Scientist: What stands out at this site is a single methionine on a target helix, which the binder's side chains reach from several sides. The target is an SCP2 sterol-binding domain-containing protein from Streptomyces, and the binder is a 77-residue minibinder. Here are the two chains.

Target, SCP2 domain protein: MSKIAYLSDEFFAQVEERGRELPHRGQPTLTAQYVVNQLPEGREEVHYFLEFDEGQIKRARRGDAEDAAFVITISYANSVKLQTGKLSPPVAFTTGKMRAKGNMGKLMGMIPLVQSKEYQALFAEMREITEF
Starting binder: DEEEEEIKELLKIFLNELVKNDGLSPSTVEALLKAKSIDIIMLYLMFAIKVFEENGKKELAKEAKKLLKKLKKKKEQ

Here is the predicted structure of the unmutated complex.
Amino acid sequence: MSKIAYLSDEFFAQVEERGRELPHRGQPTLTAQYVVNQLPEGREEVHYFLEFDEGQIKRARRGDAEDAAFVITISYANSVKLQTGKLSPPVAFTTGKMRAKGNMGKLMGMIPLVQSKEYQALFAEMREITEF
Amino acid sequence: DEEEEEIKELLKIFLNELVKNDGLSPSTVEALLKAKSIDIIMLYLMFAIKVFEENGKKELAKEAKKLLKKLKKKKEQ
């Protein structure tokens, strides 16, 4: 058993490694900022960003990006539900469990990628190797 | 369903306006129009409303809000 901790440096390294194996799609090319709050045991909120390059994830890093197209905010508990398949992104947004600020047009451009078979497979692989 | 086709025509209008104002690519519009999930359609409308409001497109925002309310009722049935 070699599961990695959710939101650890190892987690982001795996997202980056696997994200570079996604198909080249021509778009989107942007940086997405994420904020995970309300962590258990008083842990500090986690900031990370994903850099997309023509549909591939080029970088996954802890911290704040200088040029993010949008910022997505979600609680720790709800982020675990997303990662384990118990909550879908459309439902999370429409019920207020996940919120976004910034360029909504660019955020909409992410939806075809997120809905693609290859992206969903990456998501499932991360779920299998991650300890929540 | 005639109602579904009306909804798709409205979505096409909204998405084409977004291309003009927000850099949404035509290929993204095509993918959005092929969406089959009511949850995904409602998500697109939510984001579109924010863009329309930010760009002063009050009539488009109002129409998109009406459609979003209609879809919420349809989903609850």

Colleague: That methionine is target M108. Binder L18, L24, Y44 and F47 all pack against it. Around it the target offers mostly greasy surface: P90, F93, M104, L107, I111 and P112. Binder helix 3 covers much of this through I40, L43, Y44, M46, F47, K50 and V51, while T28 and A31 on helix 2 rest on P112. One caution covers everything we discuss: the structures are computed, and each change in binding reflects how a prediction model rates the modelled interface, not a measurement.

Scientist: Take the substitution L43I. Binder L43 sits on helix 3 and packs against target P90, F93 and I111. Is its effect on affinity enhancing, neutral or detrimental?

Colleague: Detrimental, by prediction, and plainly so. The running best remains the starting design. I43 keeps P90 but loses F93 and I111. Isoleucine is as greasy as leucine and the same size, so the likely problem is its shape: it branches closer to the backbone and seems to fill this spot less well.

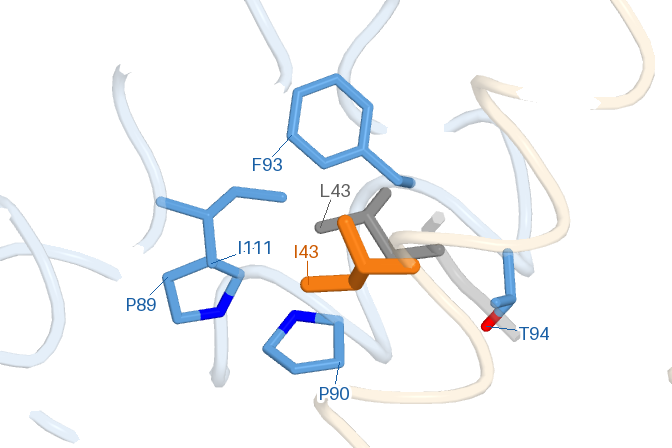
Close-up of L43I, with the old side chain in gray, the new one in orange and target residues P89, P90, F93, T94 and I111 in blue. In every panel, a dashed line is a polar contact in that particular model; the discussion ignores those that don't recur across predictions.

Scientist: Next is L32Y on helix 2. L32 only grazes target M108. Does the variant still hold onto the target as well as before?

Colleague: No, it is predicted to hold on less well, so the running best is unchanged. Y32 has no lasting contact with the target. Binder S25 and S27 both gain hydrogen bonds to target Q27, yet these don't rescue the design. Perhaps the larger, more polar tyrosine fits poorly beside this greasy surface.

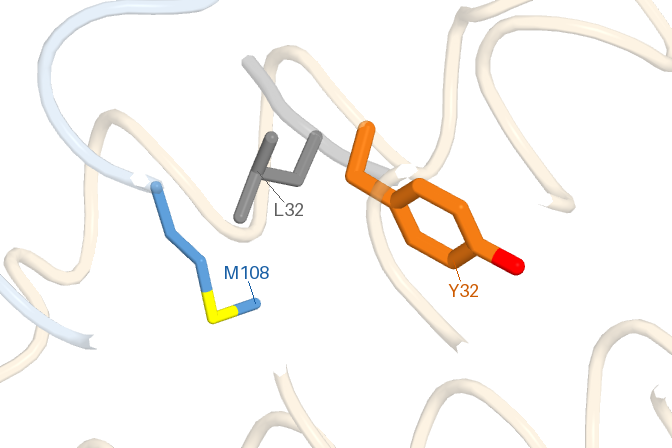
Close-up of L32Y, with target residue M108 drawn.

Scientist: Back to position 43, this time with L43R. The leucine there still touches P90, F93 and I111. Is the substitution harmful or helpful?

Colleague: Harmful, apparently, and the predicted loss is large. The running best stands. The model no longer places the binder reliably, so there are no new contacts to interpret. The likely reason is charge: arginine brings a positive group to a spot where leucine met only greasy side chains.

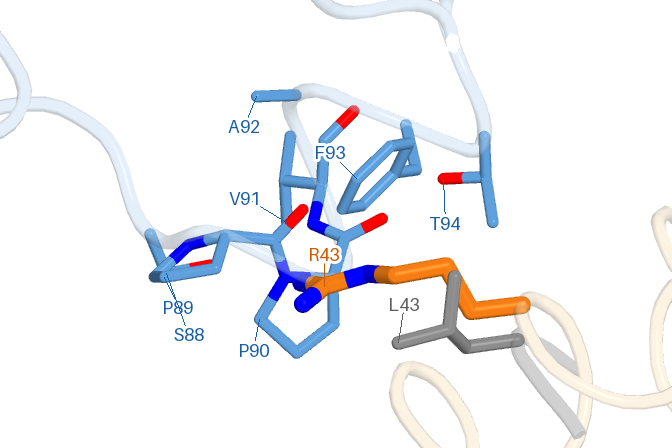
Close-up of L43R laid onto the earlier design's pose, with target residues S88, P89, P90, V91, A92, F93 and T94 drawn.

Scientist: Now F47E, also on helix 3. F47 reaches target F93, M104, L107, M108 and I111. Tell me plainly whether it helps or harms binding.

Colleague: It harms it, with a large predicted drop, and the running best keeps its phenylalanine. Again the model finds no trustworthy placement for the binder. Glutamate is negatively charged, and the surroundings of F47 offer it greasy side chains where it would probably prefer water.

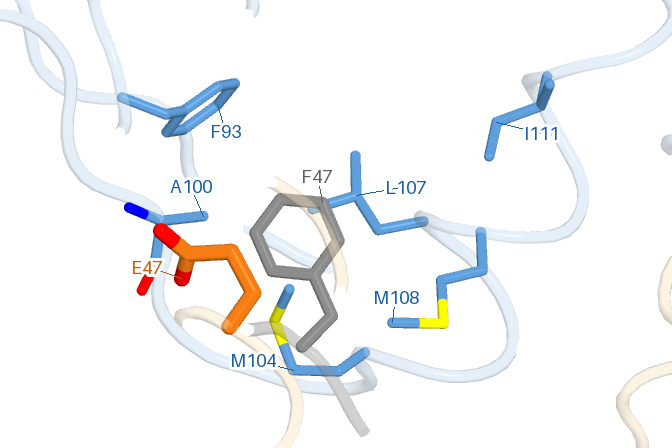
Close-up of F47E, with target residues F93, A100, M104, L107, M108 and I111 drawn.

Scientist: Consider D39W. D39 is on helix 3 and makes only marginal contact with target P90 and V91. True or false: compared with the running best, this changes binding very little?

Colleague: False; predicted binding deteriorates, so the running best keeps D39. W39 does pack against V91, T94 and T95, which is more than the aspartate managed. Meanwhile binder Y44 loses its contact with M108. The tryptophan's bulk may cost the neighbouring contacts more than it adds, though the contacts alone don't settle that.

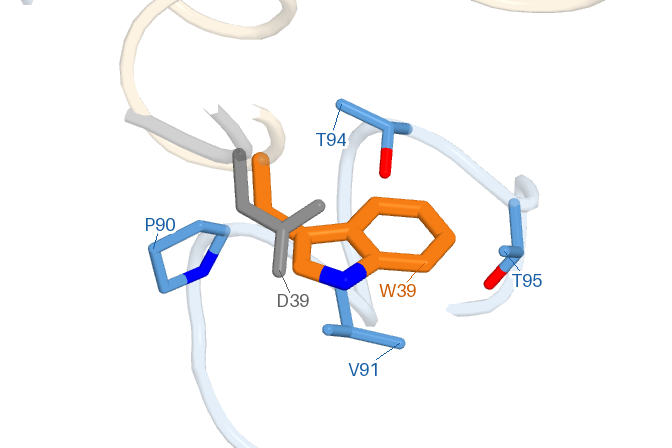
Close-up of D39W, with target residues P90, V91, T94 and T95 drawn.

Scientist: The next step makes three substitutions on helix 3 together: Y44W, M46N and K50M. Y44 packs on M108 and I111, M46 on F93 and T94, and K50 on M104. Is this variant a stronger or weaker binder than the running best?

Colleague: Weaker, according to the prediction, and the running best doesn't change. W44 keeps M108 but loses I111, N46 merely brushes T94, and M50 still packs on M104. S25 and S27 gain hydrogen bonds to target Q27, again without rescuing the design. Swapping greasy methionine for polar asparagine may contribute, but the step can't separate the three.

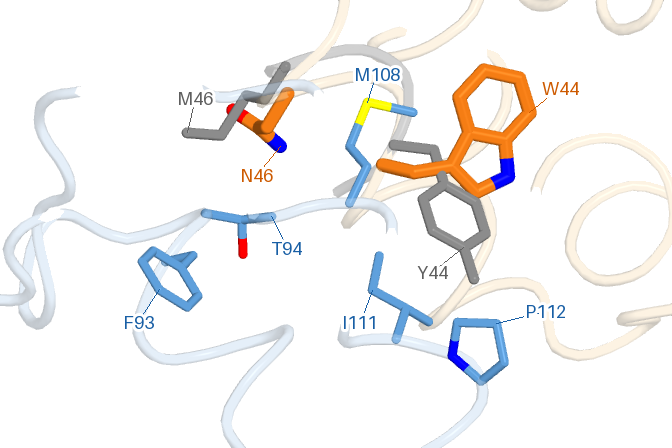
Close-up of Y44W and M46N, with target residues F93, T94, M108, I111 and P112 drawn.

Scientist: Y44F on its own, then. The tyrosine packs on M108 and I111. Enhancing, neutral or detrimental?

Colleague: Neutral, as predicted. It is about level with the running best, which keeps Y44. F44 holds M108 and lets go of I111, while binder T28 picks up G109. The two side chains differ only by a hydroxyl, so the aromatic ring probably does most of the work here.

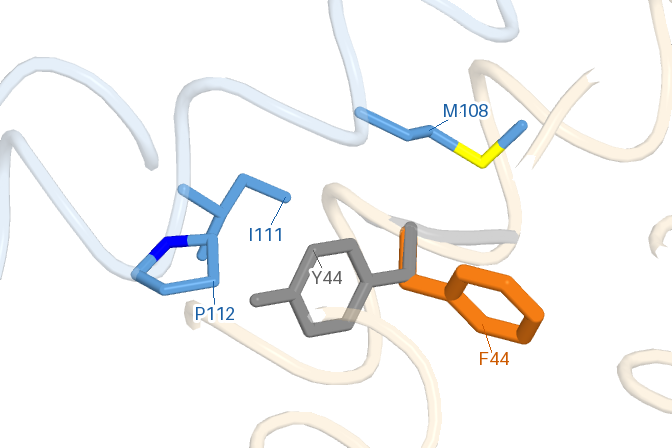
Close-up of Y44F, with target residues M108, I111 and P112 drawn.

Scientist: And Y44R, at the same position, with the same M108 and I111 contacts at stake? Does it hold on as well as before?

Colleague: No, it is predicted to hold on far less well, and the running best still has Y44. The model can't settle on a binding arrangement. A charged, flexible arginine replaces an aromatic ring beside M108 and I111, which is probably a poor trade.

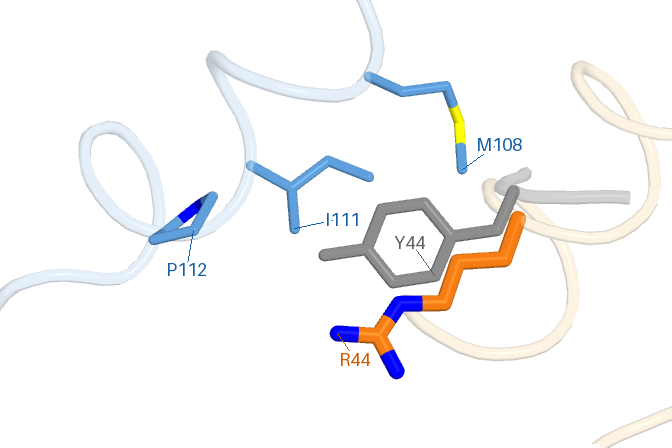
Close-up of Y44R, with target residues M108, I111 and P112 drawn.

Scientist: Position 47 again, with F47H. The phenylalanine touches F93, M104, L107, M108 and I111. Harmful or helpful?

Colleague: Harmful, apparently; the predicted loss is plain, and F47 stays in the running best. H47 packs on M104, G105 and M108 but misses F93, L107 and I111. Elsewhere D39 gains P90 and a hydrogen bond to T94, and T28 gains G109, while L18 loses M108 and L43 loses P90 and I111. Histidine keeps a ring, but a more polar one, which probably suits this greasy patch less.

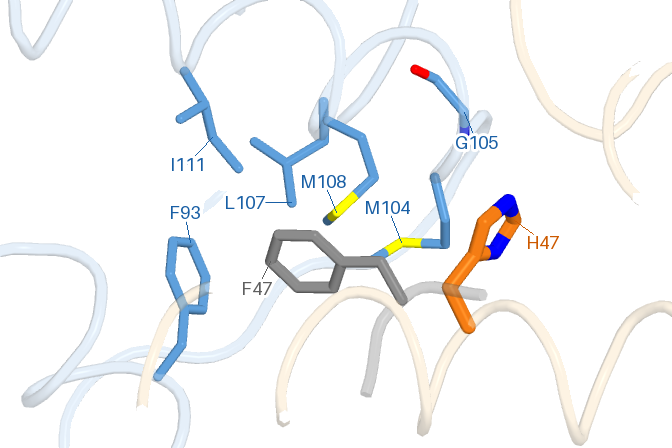
Close-up of F47H, with target residues F93, M104, G105, L107, M108 and I111 drawn.

Scientist: Further along helix 3 there is E54L. E54 has only a slight contact with target G102. Does the substitution help or harm?

Colleague: It harms, and the predicted drop is large, so E54 remains in the running best. The model loses any dependable placement of the binder. Such a slight contact doesn't explain so big a fall. All we can say is that a charged residue has become a greasy one at the margin of the interface.

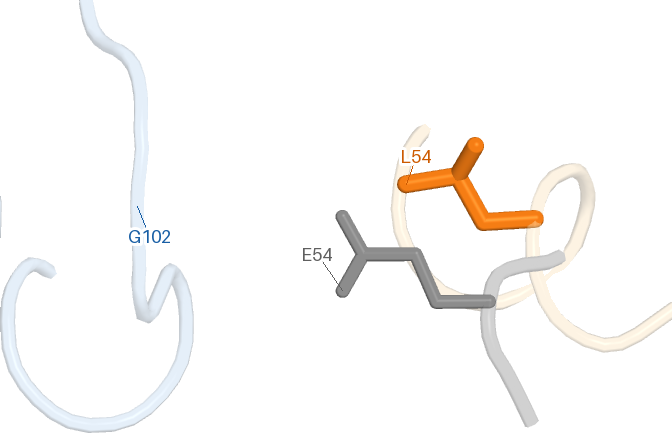
Close-up of E54L, with target residue G102 drawn.

Scientist: Over to helix 2 and A31W. A31 packs on target P112. True or false: binding changes very little against the running best?

Colleague: False; binding improves, and by a wide predicted margin. A31W is carried forward in a new running best. W31 keeps P112 and adds I111 and Q115. S25 and S27 also gain hydrogen bonds to Q27, while F47 gives up I111. The likely reason is size: a large aromatic side chain covers surface that alanine is too small to reach.

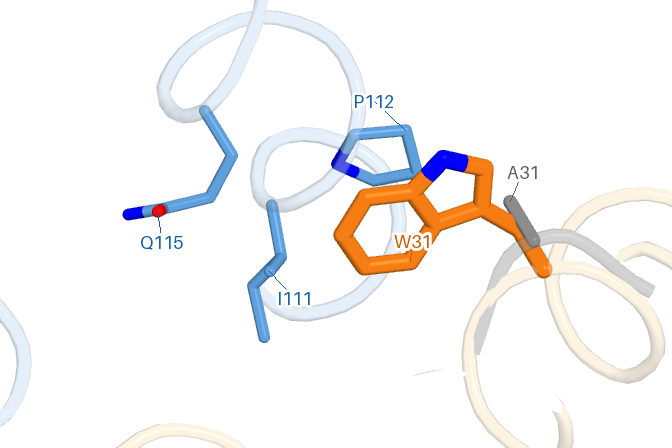
Close-up of A31W, with target residues I111, P112 and Q115 drawn.

Scientist: With W31 in place, try L24H. L24 lies in the loop before helix 2 and now lightly touches G105 and M108. Stronger or weaker than the running best?

Colleague: Weaker, by a large predicted margin, so L24 stays. H24 actually packs more fully on G105 and M108, and F47 regains I111. Against that, S27 loses its hydrogen bond to Q27 and L32 loses I111. Histidine's polarity may be unwelcome beside M108, but the contacts explain only part of the fall.

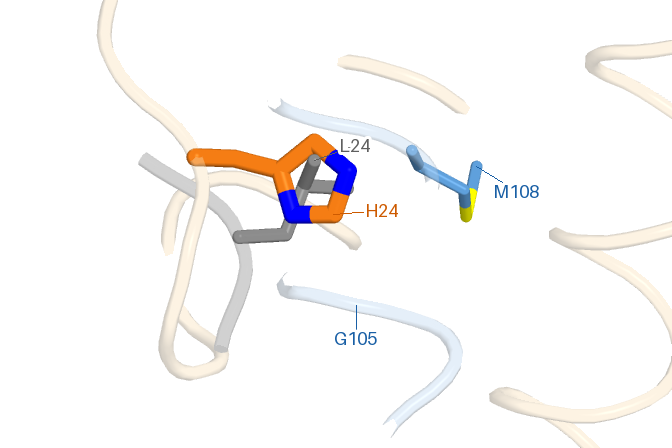
Close-up of L24H, with target residues G105 and M108 drawn.

Scientist: Another combined step: T28I, K50T and E54L. T28 packs on P112, K50 on M104, and E54 grazes G102. How would you classify the effect?

Colleague: Detrimental, and strongly so by prediction; none of the three is kept. I28 holds P112 and adds G109, T50 just brushes M104, and L54 has no lasting contact. Y44 packs on I111 and its side chain hydrogen-bonds to the backbone of M108, while M46 gains T94 and L32 loses I111. E54L alone also fares very badly, so it may weigh heavily here, but this step doesn't isolate it.

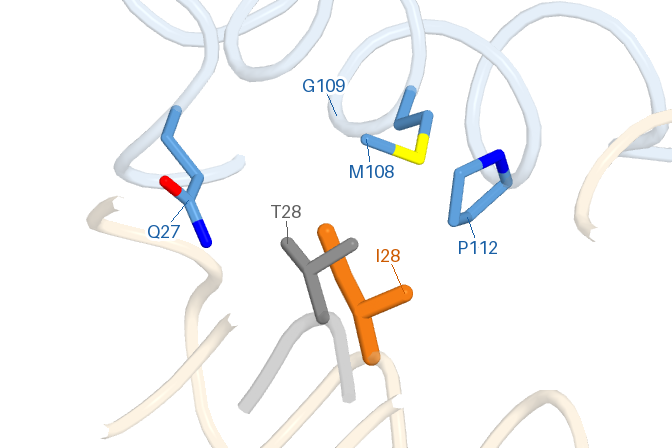
Close-up of T28I, with target residues Q27, M108, G109 and P112 drawn.

Scientist: Now D1S, at the very start of the binder. D1 touches nothing on the target. Does the variant hold on as well as before?

Colleague: Yes, and even better, by prediction. D1S joins W31 in the running best. S1 doesn't touch the target either; the one change at the interface is that M46 now packs on T94. The substitution removes a negative charge, but the contacts don't show why that should help.

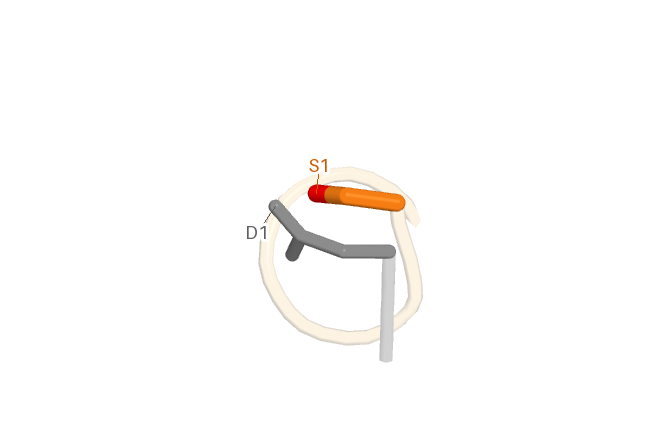
Close-up of D1S, where no target residue is close enough to be drawn.

Scientist: Next, L32F, D39S and I40W together. In the running best, L32 packs on I111, D39 on V91 and I40 on Q115. Harmful or helpful?

Colleague: Harmful, apparently, with a large predicted loss, so all three original residues stay. F32 packs on M108 and I111, S39 on P90, and W40 on P90, I111 and Q115. L43, however, loses I111. Adding two bulky aromatics may crowd the interface, but no single substitution can be blamed.

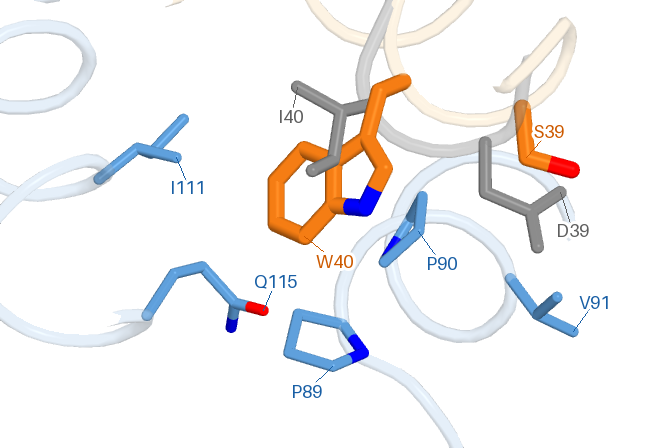
Close-up of I40W and D39S, with target residues P89, P90, V91, I111 and Q115 drawn.

Scientist: And L24I, F47L and V51I in one step? L24 packs on M108, F47 on F93, M104, L107 and M108, and V51 on M104. Does it help or harm?

Colleague: It helps, by prediction, and all three are carried forward. I24 packs on G105 instead of M108, L47 keeps L107 and M108, and I51 keeps M104. L32 gains M108, while T28 loses P112 and M46 loses F93. All three positions stay greasy, which fits the site, but the contacts don't explain the gain or say which substitution earns it.

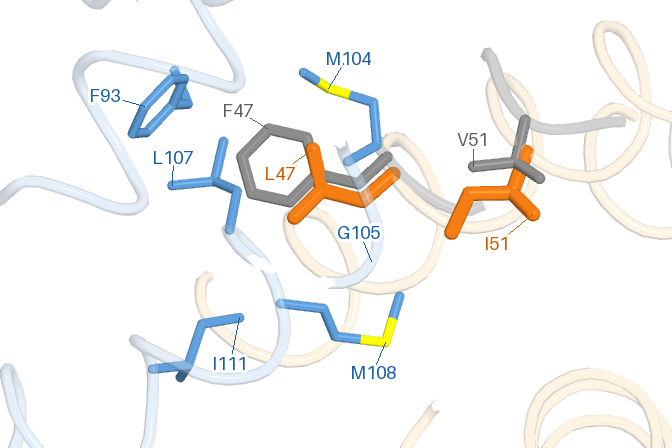
Close-up of F47L and V51I, with target residues F93, M104, G105, L107, M108 and I111 drawn.

Scientist: So which design ends up on top?

Colleague: This last one, carrying D1S, L24I, A31W, F47L and V51I. It is predicted to bind far better than the starting design, and the model is confident of its interface.

Final binder: SEEEEEIKELLKIFLNELVKNDGISPSTVEWLLKAKSIDIIMLYLMLAIKIFEENGKKELAKEAKKLLKKLKKKKEQ

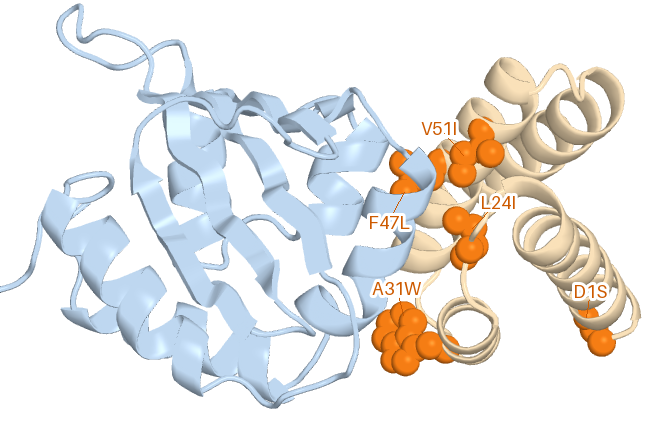
The whole final complex, with the target in pale blue, the binder in pale orange and the side chains that differ from the start as orange spheres.

Scientist: What does this target want from a binder, then?

Colleague: The predictions favor a greasy helix 3 against P90, F93, L107, M108 and I111. Leucine suits position 43, where isoleucine is worse and arginine far worse. Position 47 wants a greasy side chain: phenylalanine works and leucine is tolerated within a winning combination, but histidine and glutamate lose. At 44 an aromatic ring serves, with or without the hydroxyl, and arginine should be avoided.

Scientist: And away from helix 3?

Colleague: A large aromatic at 31 is the clearest single gain, reaching I111, P112 and Q115. Position 24 favors a greasy residue over histidine, though isoleucine is tested there only in company. Leucine at 32 is the safer choice: tyrosine loses alone, and phenylalanine appears only in a losing combination.

Scientist: What else should a designer avoid?

Colleague: Leucine at 54, and tryptophan at 39 even though it adds contacts. The serine hydrogen bonds to Q27 are present in the final design, but they also appear in losing variants, so they aren't enough by themselves. More contact is not automatically better here; the predictions favor greasy side chains that fit without disturbing their neighbours.